# Reading side-chain swaps in a minibinder for a DinB-like protein

The target was a DinB-like domain-containing protein from Deinococci.

Target sequence: MSETQHWLDGIVDILREALEGGEPGQGTAFVENTGADGVRYGLLPTLARLSAAQASQEVYGTSVAGHARHTAFHLEVLIRWDRDGERGPFDWKGSFLPMQTSEEEWPAVQQRLRDAYEAVVAFEASQRSQAPNGDLSGSFAGAAAHAAYHLGAIRQLIKVVA

Starting minibinder: MRDELAELFEQLMEAETPEEFQQVLQRAQELEQKVEQAIANGEIDDFRGGTMLSIIWAMEWVARIRSS

Computed backbone of the complex, before any changes:
């Protein structure tokens, strides 16, 4: 298989950095996801440090929980689109809802995001023997970029929630 | 539209004052309408268009937070 498959692995490495962050004390190659104190600032460890109440706090019509649900949804749509052949329409705006989450539900929201992320990683691994495909590489690059944008949004929201 | 998205992101990253963030917000809302029209017209598929809208919405919220 071609040199293009090595580039897909690089794209998924960016997605991993956005979702998991760097190891404490190790830094990251592309996305700043470890603080000076060694705390991981990737999306999943960031969500894990928030209570359901913090995640539910609405600011300008959105919440951390809404962004978490939406990020999971986008990764799920990659699988539905590229693996399963589904073509939409997808309910992009509705994917943020509900904006609130309960203490009982909040771990499941986070697990949904992890499951979707791991499904995308597994899907990329299954595609390494396939001929290069610009649409498929675009899907994986889009996942990495989208996750990074929502991580940025969540980092801003955290600054203003109690 | 890809060029416009990149320019919007650069503008967001360079903004420092509430007024500059408000300009980013207004420009993001204009691009959102263009992308919605492109999806409706079949110029871009739902997955690519939804991804673009999602990124634009994230920039709108950041700009709202920073403009207030």
């Amino acid at each position: 298989m071609s040199e293009t498959q090595h580039w897909l692995d690089g794209i998924v490495d960016i997605l991993r950095e956005a979702l998991e962050g760097g190891e404490p004390g190790q830094g990251t190659a592309f996305v700043e996801n470890t603080g000076a104190d060694g705390v991981r600032y990737g999306l999943l460890p960031t969500l894990a440090r928030l209570s359901a109440a913090q995640a539910s706090q609405e600011v300008y019509g959105t919440s951390v929980a809404g962004h978490a649900r939406h990020t999971a949804f986008h990764l799920e749509v990659l699988i539905r689109w590229d693996r399963d052949g589904e073509r939409g329409p997808f309910d992009w705006k509705g994917s943020f809802l509900p904006m609130q989450t309960s203490e009982e539900e909040w771990p499941a929201v986070q697990q949904r995001l992890r499951d979707a992320y791991e499904a995308v990683v597994a899907f990329e691994a299954s595609q390494r023997s396939q001929a290069p495909n610009g649409d498929l590489s675009g899907s994986f690059a889009g996942a990495a970029a989208h996750a990074a944008y929502h991580l940025g949004a969540i980092r801003q929201l955290i600054k203003v929630v109690a | 539209m890809r060029d416009e998205l990149a320019e919007l992101f650069e503008q967001l990253m360079e903004a420092e004052t509430p007024e500059e963030f408000q300009q980013v917000l207004q420009r993001a809302q204009e691009l959102e309408q263009k992308v919605e029209q492109a999806i409706a017209n079949g110029e871009i598929d739902d997955f690519r268009g939804g991804t673009m809208l999602s990124i634009i919405w994230a920039m709108e919220w950041v700009a709202r937070i920073r403009s207030s």

All structures and binding changes described here were predicted by computation, not measured.

## Step 1: V62H

V62H was predicted to make the binder hold the target no differently, so the starting design remained the parent, the best design so far. Val62, on the binder's third helix, had packed against target Ala153 and Gln156, whereas histidine found no lasting contact. Elsewhere, binder Ser54 gained a hydrogen bond to target His146, and binder Ile65 left Gln156. The valine's packing was apparently dispensable, or its loss was offset.

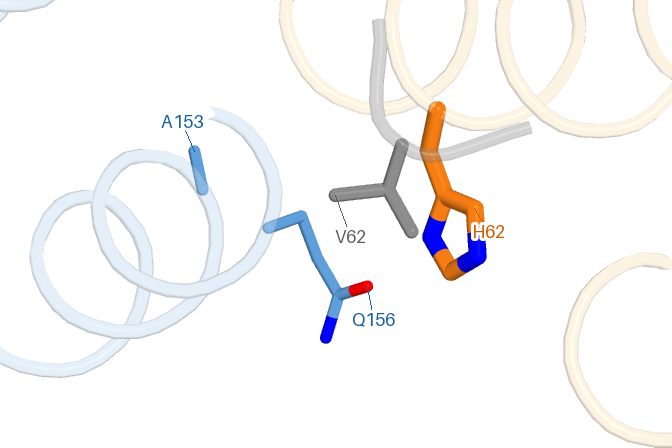
V62H near target Ala153 and Gln156, with the old side chain in gray, the new one in orange and target residues in blue. The close-ups each come from a single predicted structure, whose polar contacts are dashed; the text counts only contacts that most of the models share.

## Step 2: S54Y

With S54Y, predicted binding came out far weaker than for the parent, and the swap was dropped. Ser54, also on the third helix, had packed against target His70 and hydrogen-bonded to it. The tyrosine variant could not be placed reliably on the target, so its contacts were unknown. A large ring may simply not have fitted where serine did.

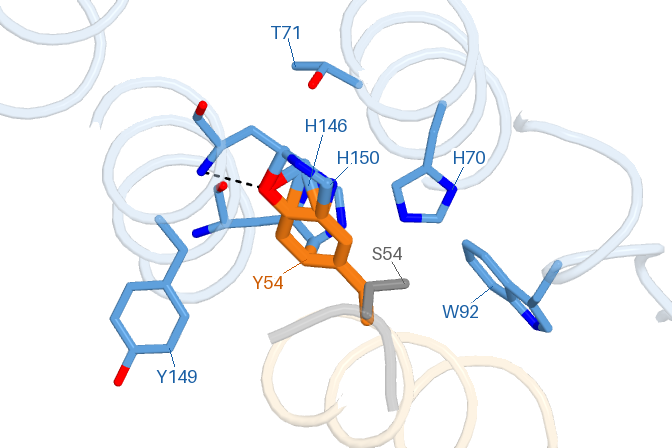
S54Y with target His70, Trp92, His146, Tyr149 and His150.

## Step 3: R64L

The modelled grip of the R64L variant tightened, and it became the parent. Near the end of the binder's third helix, arginine and leucine both packed against Tyr60 in a target loop. The contacts alone therefore did not explain the gain. Plausibly, a compact hydrophobic side chain suited the aromatic ring better than a long, flexible, charged one.

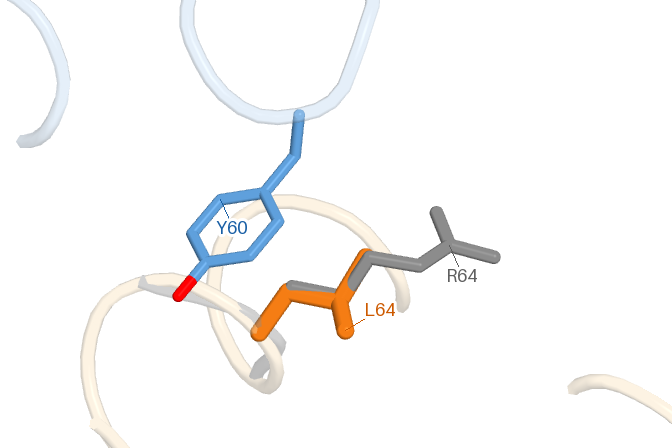
R64L beside target Tyr60.

## Step 4: W61Q

The predicted effect of W61Q on binding was an improvement, and it was carried forward with R64L. Binder Trp61 had rested on target Thr62, His67 and Phe96. Glutamine instead hydrogen-bonded to Thr62 and the Val59 backbone, and packed against Ala153 and Leu157.

Binder Asp46 also gained packing on target Phe90, while target His150 picked up packing from binder Ala58 and a hydrogen bond from the Ser54 backbone. Removing the bulky ring may have let the helix settle more closely.

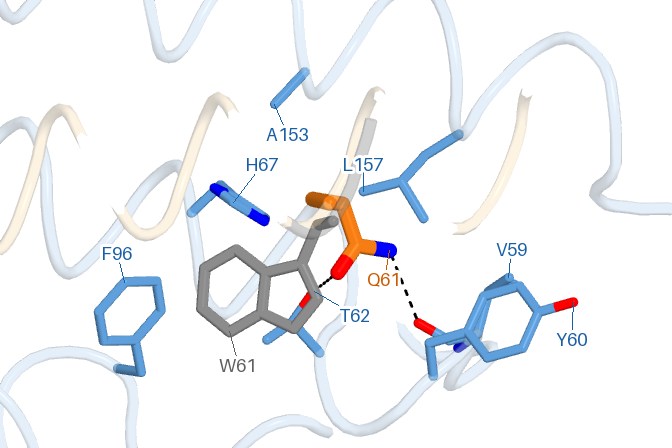
W61Q among target Val59, Thr62, His67, Phe96, Ala153 and Leu157.

## Step 5: Q61R

Q61R made no real difference to predicted binding, and the parent stood. Arginine gave up the glutamine's hydrogen bonds and packing, bonding instead to the backbone of target Tyr60. This suggested that a flexible polar side chain could meet the target loop in more than one way.

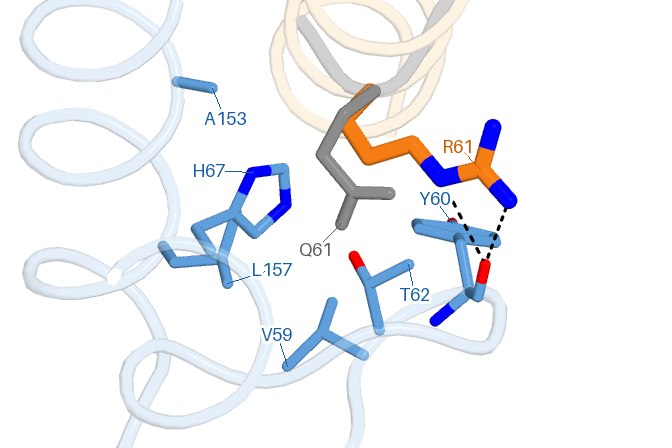
Q61R with target Val59, Tyr60, Thr62, Ala153 and Leu157.

## Step 6: D46E

With D46E, computed binding was weaker than the parent's, so aspartate stayed. At the start of the binder's third helix, Asp46 had packed on target Pro89 and Phe90 and hydrogen-bonded to the Phe90 backbone and to Trp92. Glutamate kept much of this, including a backbone bond to Trp92, but lost the Phe90 packing and the side-chain bond to Trp92. The charge was unchanged, so the extra methylene probably spoiled the geometry.

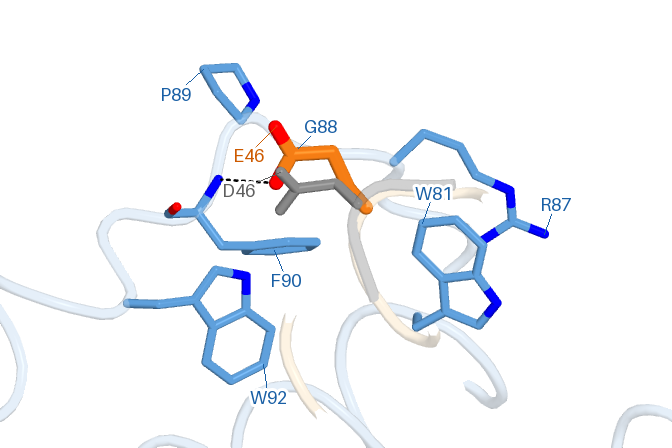
D46E beside target Pro89, Phe90 and Trp92.

## Step 7: V62T

The predicted grip of the V62T variant neither tightened nor loosened, and it was not kept. Threonine, shaped like valine but more polar, only grazed target Ala153 and Gln156. Elsewhere, binder Thr51 and Ser54 gained contacts with target His146, and Gln61 with the target's Thr62 backbone. Binder Ala58 left Tyr149 and His150, and the Ser54 backbone also lost His150. As in step 1, close packing at position 62 seemed optional.

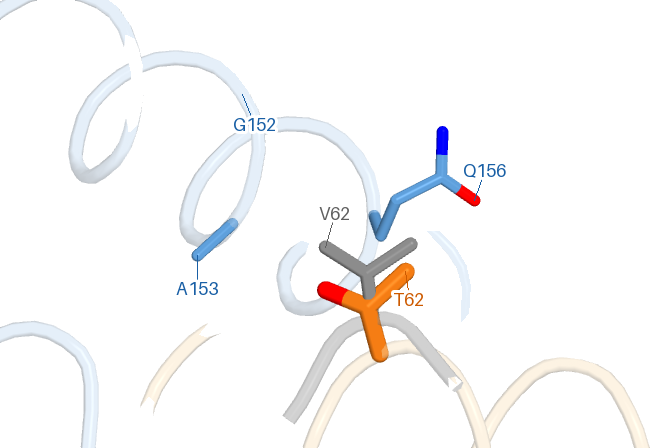
V62T near target Gly152, Ala153 and Gln156.

## Step 8: A58V

The computed effect of A58V was a reduction in binding, and the parent was retained. Ala58, midway along the binder's third helix, had packed against target Tyr149 and His150. Valine kept these and reached Ala153, and binder Ser54 and Gln61 found new hydrogen bonds. However, binder Ile55 left target His146, Met59 left Tyr149, and the Ser54 backbone lost His150. The branched side chain probably pushed its neighbours off the surface.

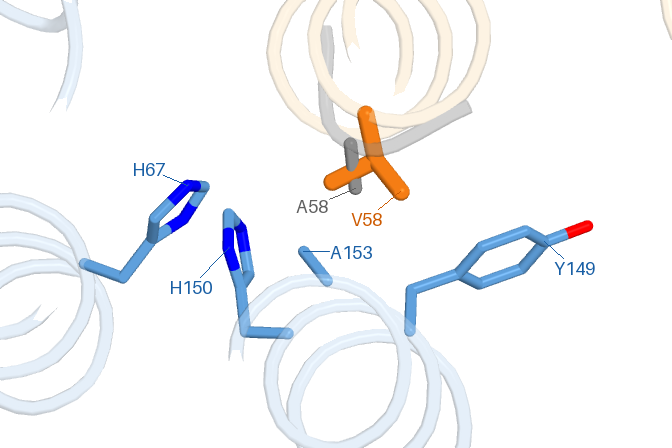
A58V against target Tyr149, His150 and Ala153.

## Step 9: Q61Y

Q61Y was predicted to make the binder hold the target less well, and it was set aside. Tyrosine kept the hydrogen bond to the target's Val59 backbone and packed on Val59, His67 and Leu157. It lost Thr62 and Ala153, and binder Ser54 no longer packed on target His70. Together with the earlier tryptophan, this suggested that rigid aromatic rings suited position 61 poorly.

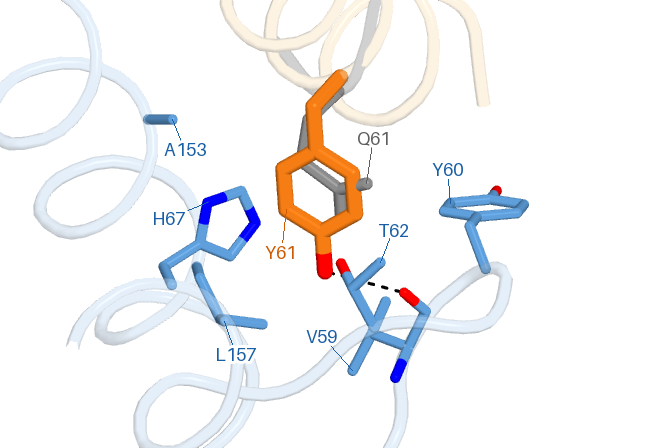
Q61Y among target Val59, Thr62, His67, Ala153 and Leu157.

## Step 10: I55N

With I55N, predicted binding fell far below the parent's, so isoleucine stayed. Both side chains packed against target His146 and Tyr149 from the binder's third helix, so no lost contact explained the drop. Chemistry offered a likely reason: asparagine is costly to strip of water, and here it gained no hydrogen bond to the target in return. It also favors helices less than isoleucine does.

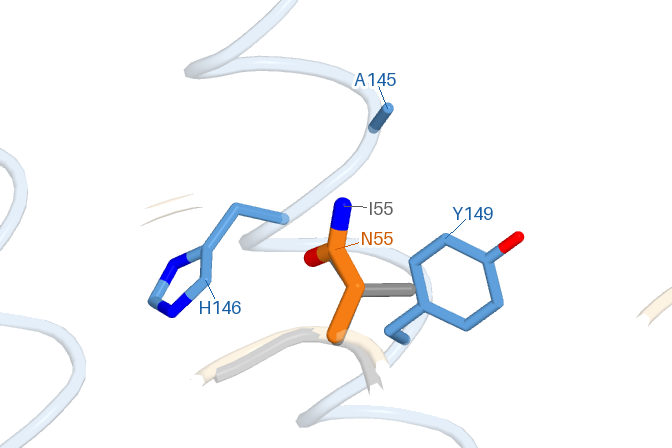
I55N against target His146 and Tyr149.

## Step 11: S54H

The modelled grip of the S54H variant loosened sharply, and it was discarded. In the parent, binder Ser54 packed against target His70 and His146, bonding to His70 through its hydroxyl and to His150 through its backbone. Histidine yielded no trustworthy arrangement of the complex. Although it can form hydrogen bonds, its ring was probably too large for this space.

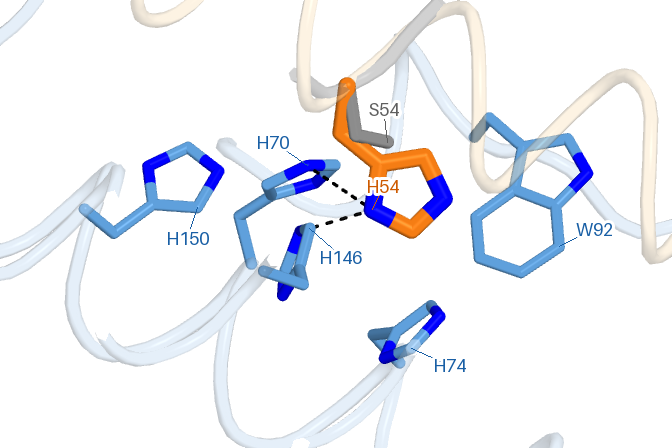
S54H with target His70, His74, His146 and His150.

## Step 12: S54F

The predicted effect of S54F was a large reduction in binding, and the parent again stood. Phenylalanine removed the hydroxyl that had bonded to target His70, and the binder's placement became too uncertain to read contacts from. Polar and nonpolar rings had now fared alike, pointing to size as the shared problem.

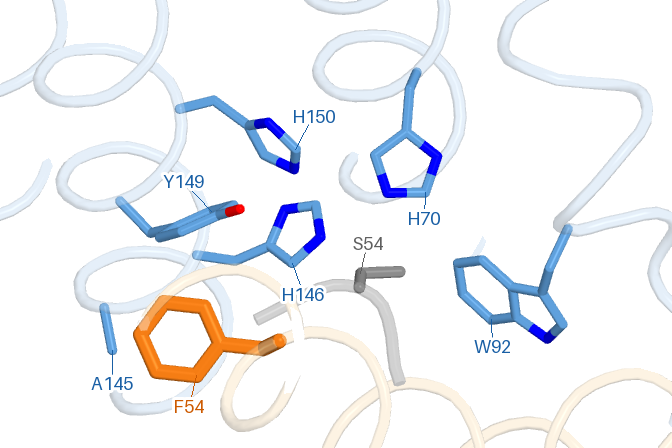
S54F with target His70, Trp92, His146 and His150.

## Step 13: Q61E

Q61E left the binder's expected affinity about where it was, and glutamine was retained. Glutamate kept the hydrogen bond to target Thr62 and the packing on Leu157, but lost Ala153 and the Val59 backbone. That fitted the chemistry, since a carboxylate cannot donate to a backbone carbonyl as an amide can. With arginine also tolerated, charge seemed to matter little at position 61.

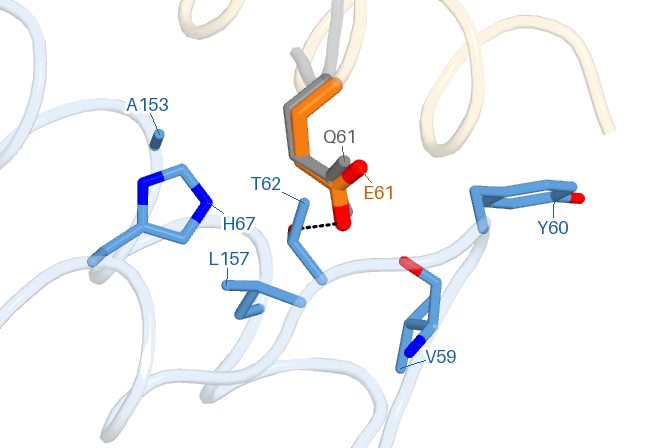
Q61E with target Val59, Thr62, Ala153 and Leu157.

## Step 14: S54D

With S54D, computed binding came out far weaker than for the parent, and the swap was rejected. Aspartate packed against and hydrogen-bonded to both target His70 and His146, but the backbone bond to His150 disappeared. Binder Thr51 also lost packing on target His74, Ile55 on His146, and Ala58 on His150. Even this modest increase in size, with a charge to bury, seemed to unseat the helix.

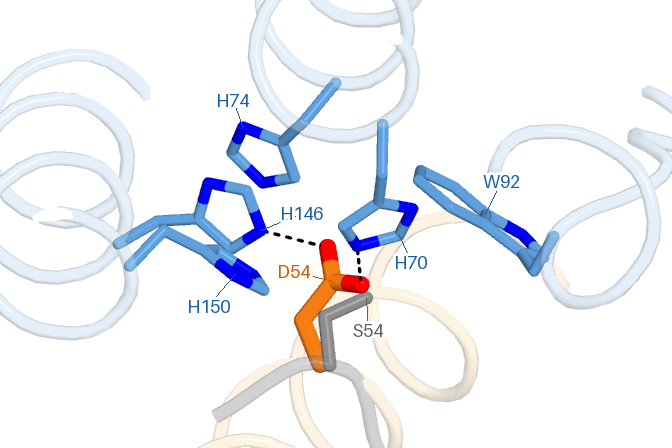
S54D among target His70, His74, His146 and His150.

## Step 15: A58M

The predicted grip of the A58M variant loosened greatly, so alanine stayed. Methionine touched target Tyr149 but lost His150. As with valine, binder Ile55 left His146, Met59 left Tyr149, and the Ser54 backbone lost its bond to His150. New links from the Ser54 side chain to His150 and a salt bridge from binder Glu32 to target Lys93 did not compensate. Position 58 apparently had room for little beyond a methyl group.

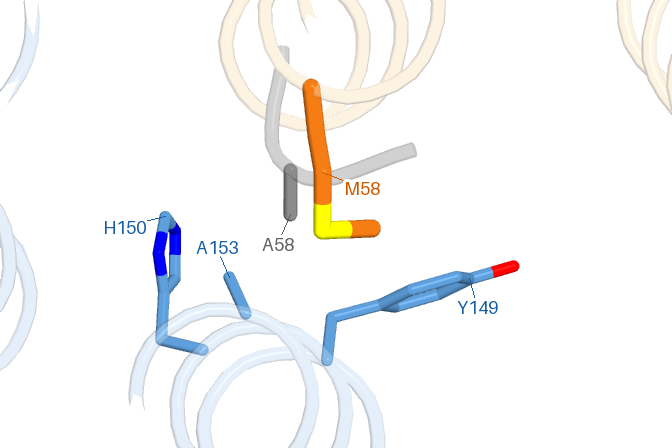
A58M beside target Tyr149, His150 and Ala153.

## Step 16: T51V

The modelled effect of T51V on binding was a large reduction, and threonine was kept. Thr51, on the binder's third helix, had both packed on and hydrogen-bonded to target His74. Valine packed on His74 and His146 but could not make that bond. Binder Ser54 and Gln61 gained hydrogen bonds, while Asp46 lost packing on target Phe90, Ala58 left Tyr149, and the Ser54 backbone lost His150. Since valine and threonine are nearly the same shape, the missing hydroxyl was the likeliest cause.

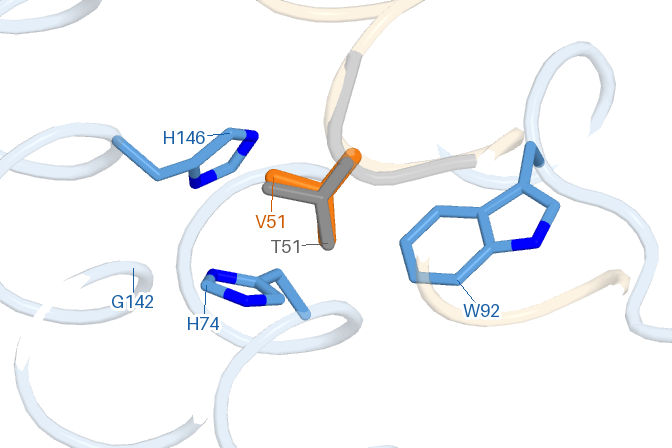
T51V with target His74, Gly142 and His146.

## Step 17: F9V

F9V was predicted to leave the binder's hold on the target essentially unchanged, and it was not adopted. This position lay on the binder's first helix, where both phenylalanine and valine packed against target Tyr149. A smaller hydrophobic side chain appeared to be enough for this contact.

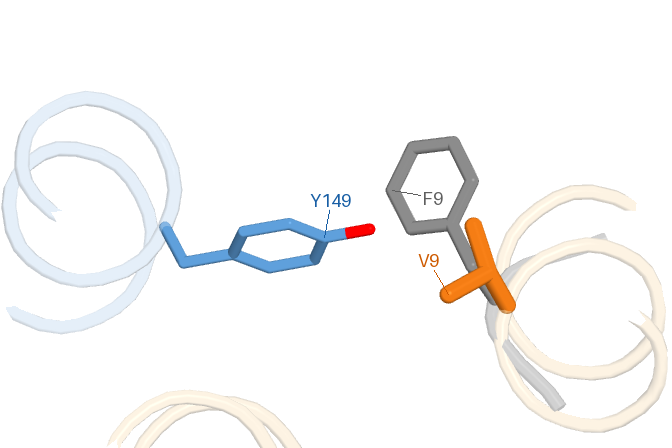
F9V beside target Tyr149.

## Step 18: S54G

With S54G, predicted binding came out stronger than for the parent, and the swap was kept. Glycine surrendered the serine's contacts with target His70 and His146 but preserved the backbone hydrogen bond to His150. Binder Trp57 now packed on His70, and Gln61 both packed on and hydrogen-bonded to target His67. Glycine usually destabilizes a helix, but here removing the side chain probably allowed a closer fit. That reading also agreed with the heavy losses from every larger residue tried.

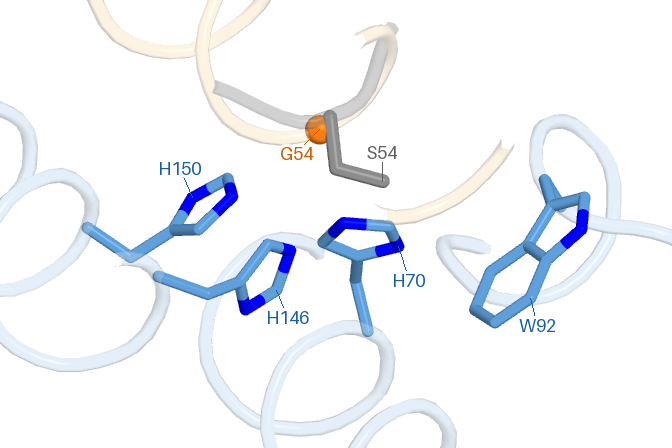
S54G with target His70, Trp92, His146 and His150.

## The resulting design

The best design combined R64L, W61Q and S54G. It was predicted to bind far better than the starting minibinder, with a confidently modelled interface.

Final sequence: MRDELAELFEQLMEAETPEEFQQVLQRAQELEQKVEQAIANGEIDDFRGGTMLGIIWAMEQVALIRSS

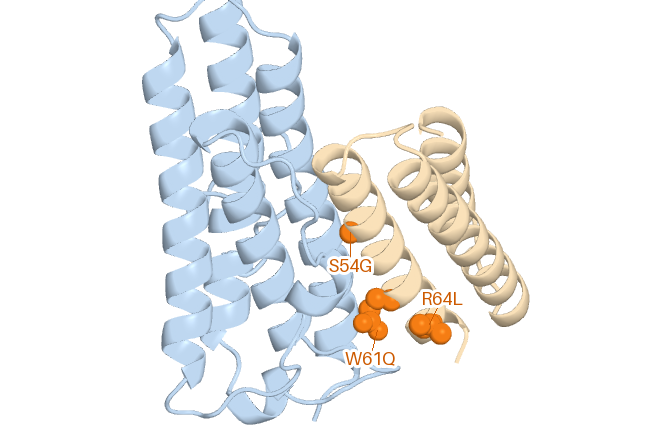
The whole final complex, with the target in pale blue, the binder in pale orange and the side chains that differ from the start as orange spheres.

## What this target wants from a binder

The predictions favored a helix lying close against the target's histidine-rich surface, with very small residues at the tightest points. Binder position 54, near target His70, His146 and His150, did best as glycine. Position 58, against target Tyr149 and His150, did best as alanine. Larger side chains at either position lowered predicted binding, even when they made new contacts.

Around these, the predictions favored specific chemistry: the hydroxyl of binder Thr51 for target His74, the short carboxylate of Asp46 for the Phe90 and Trp92 region, and hydrophobic Ile55 for His146 and Tyr149. Valine, glutamate and asparagine, respectively, were the swaps to avoid. Binder Phe47 and Trp57 also packed broadly around target Trp92, and Arg48 bonded to Asp135 and Ser139, but these positions were never varied.

Toward the helix's far end, the predictions favored a flexible polar residue at binder position 61 over an aromatic one, with glutamine, glutamate and arginine about equal. They preferred leucine to arginine at position 64, against target Tyr60. Positions 9 and 62 tolerated the swaps tried. Overall, the predictions rewarded a close fit of the whole helix more than extra contacts from any single side chain.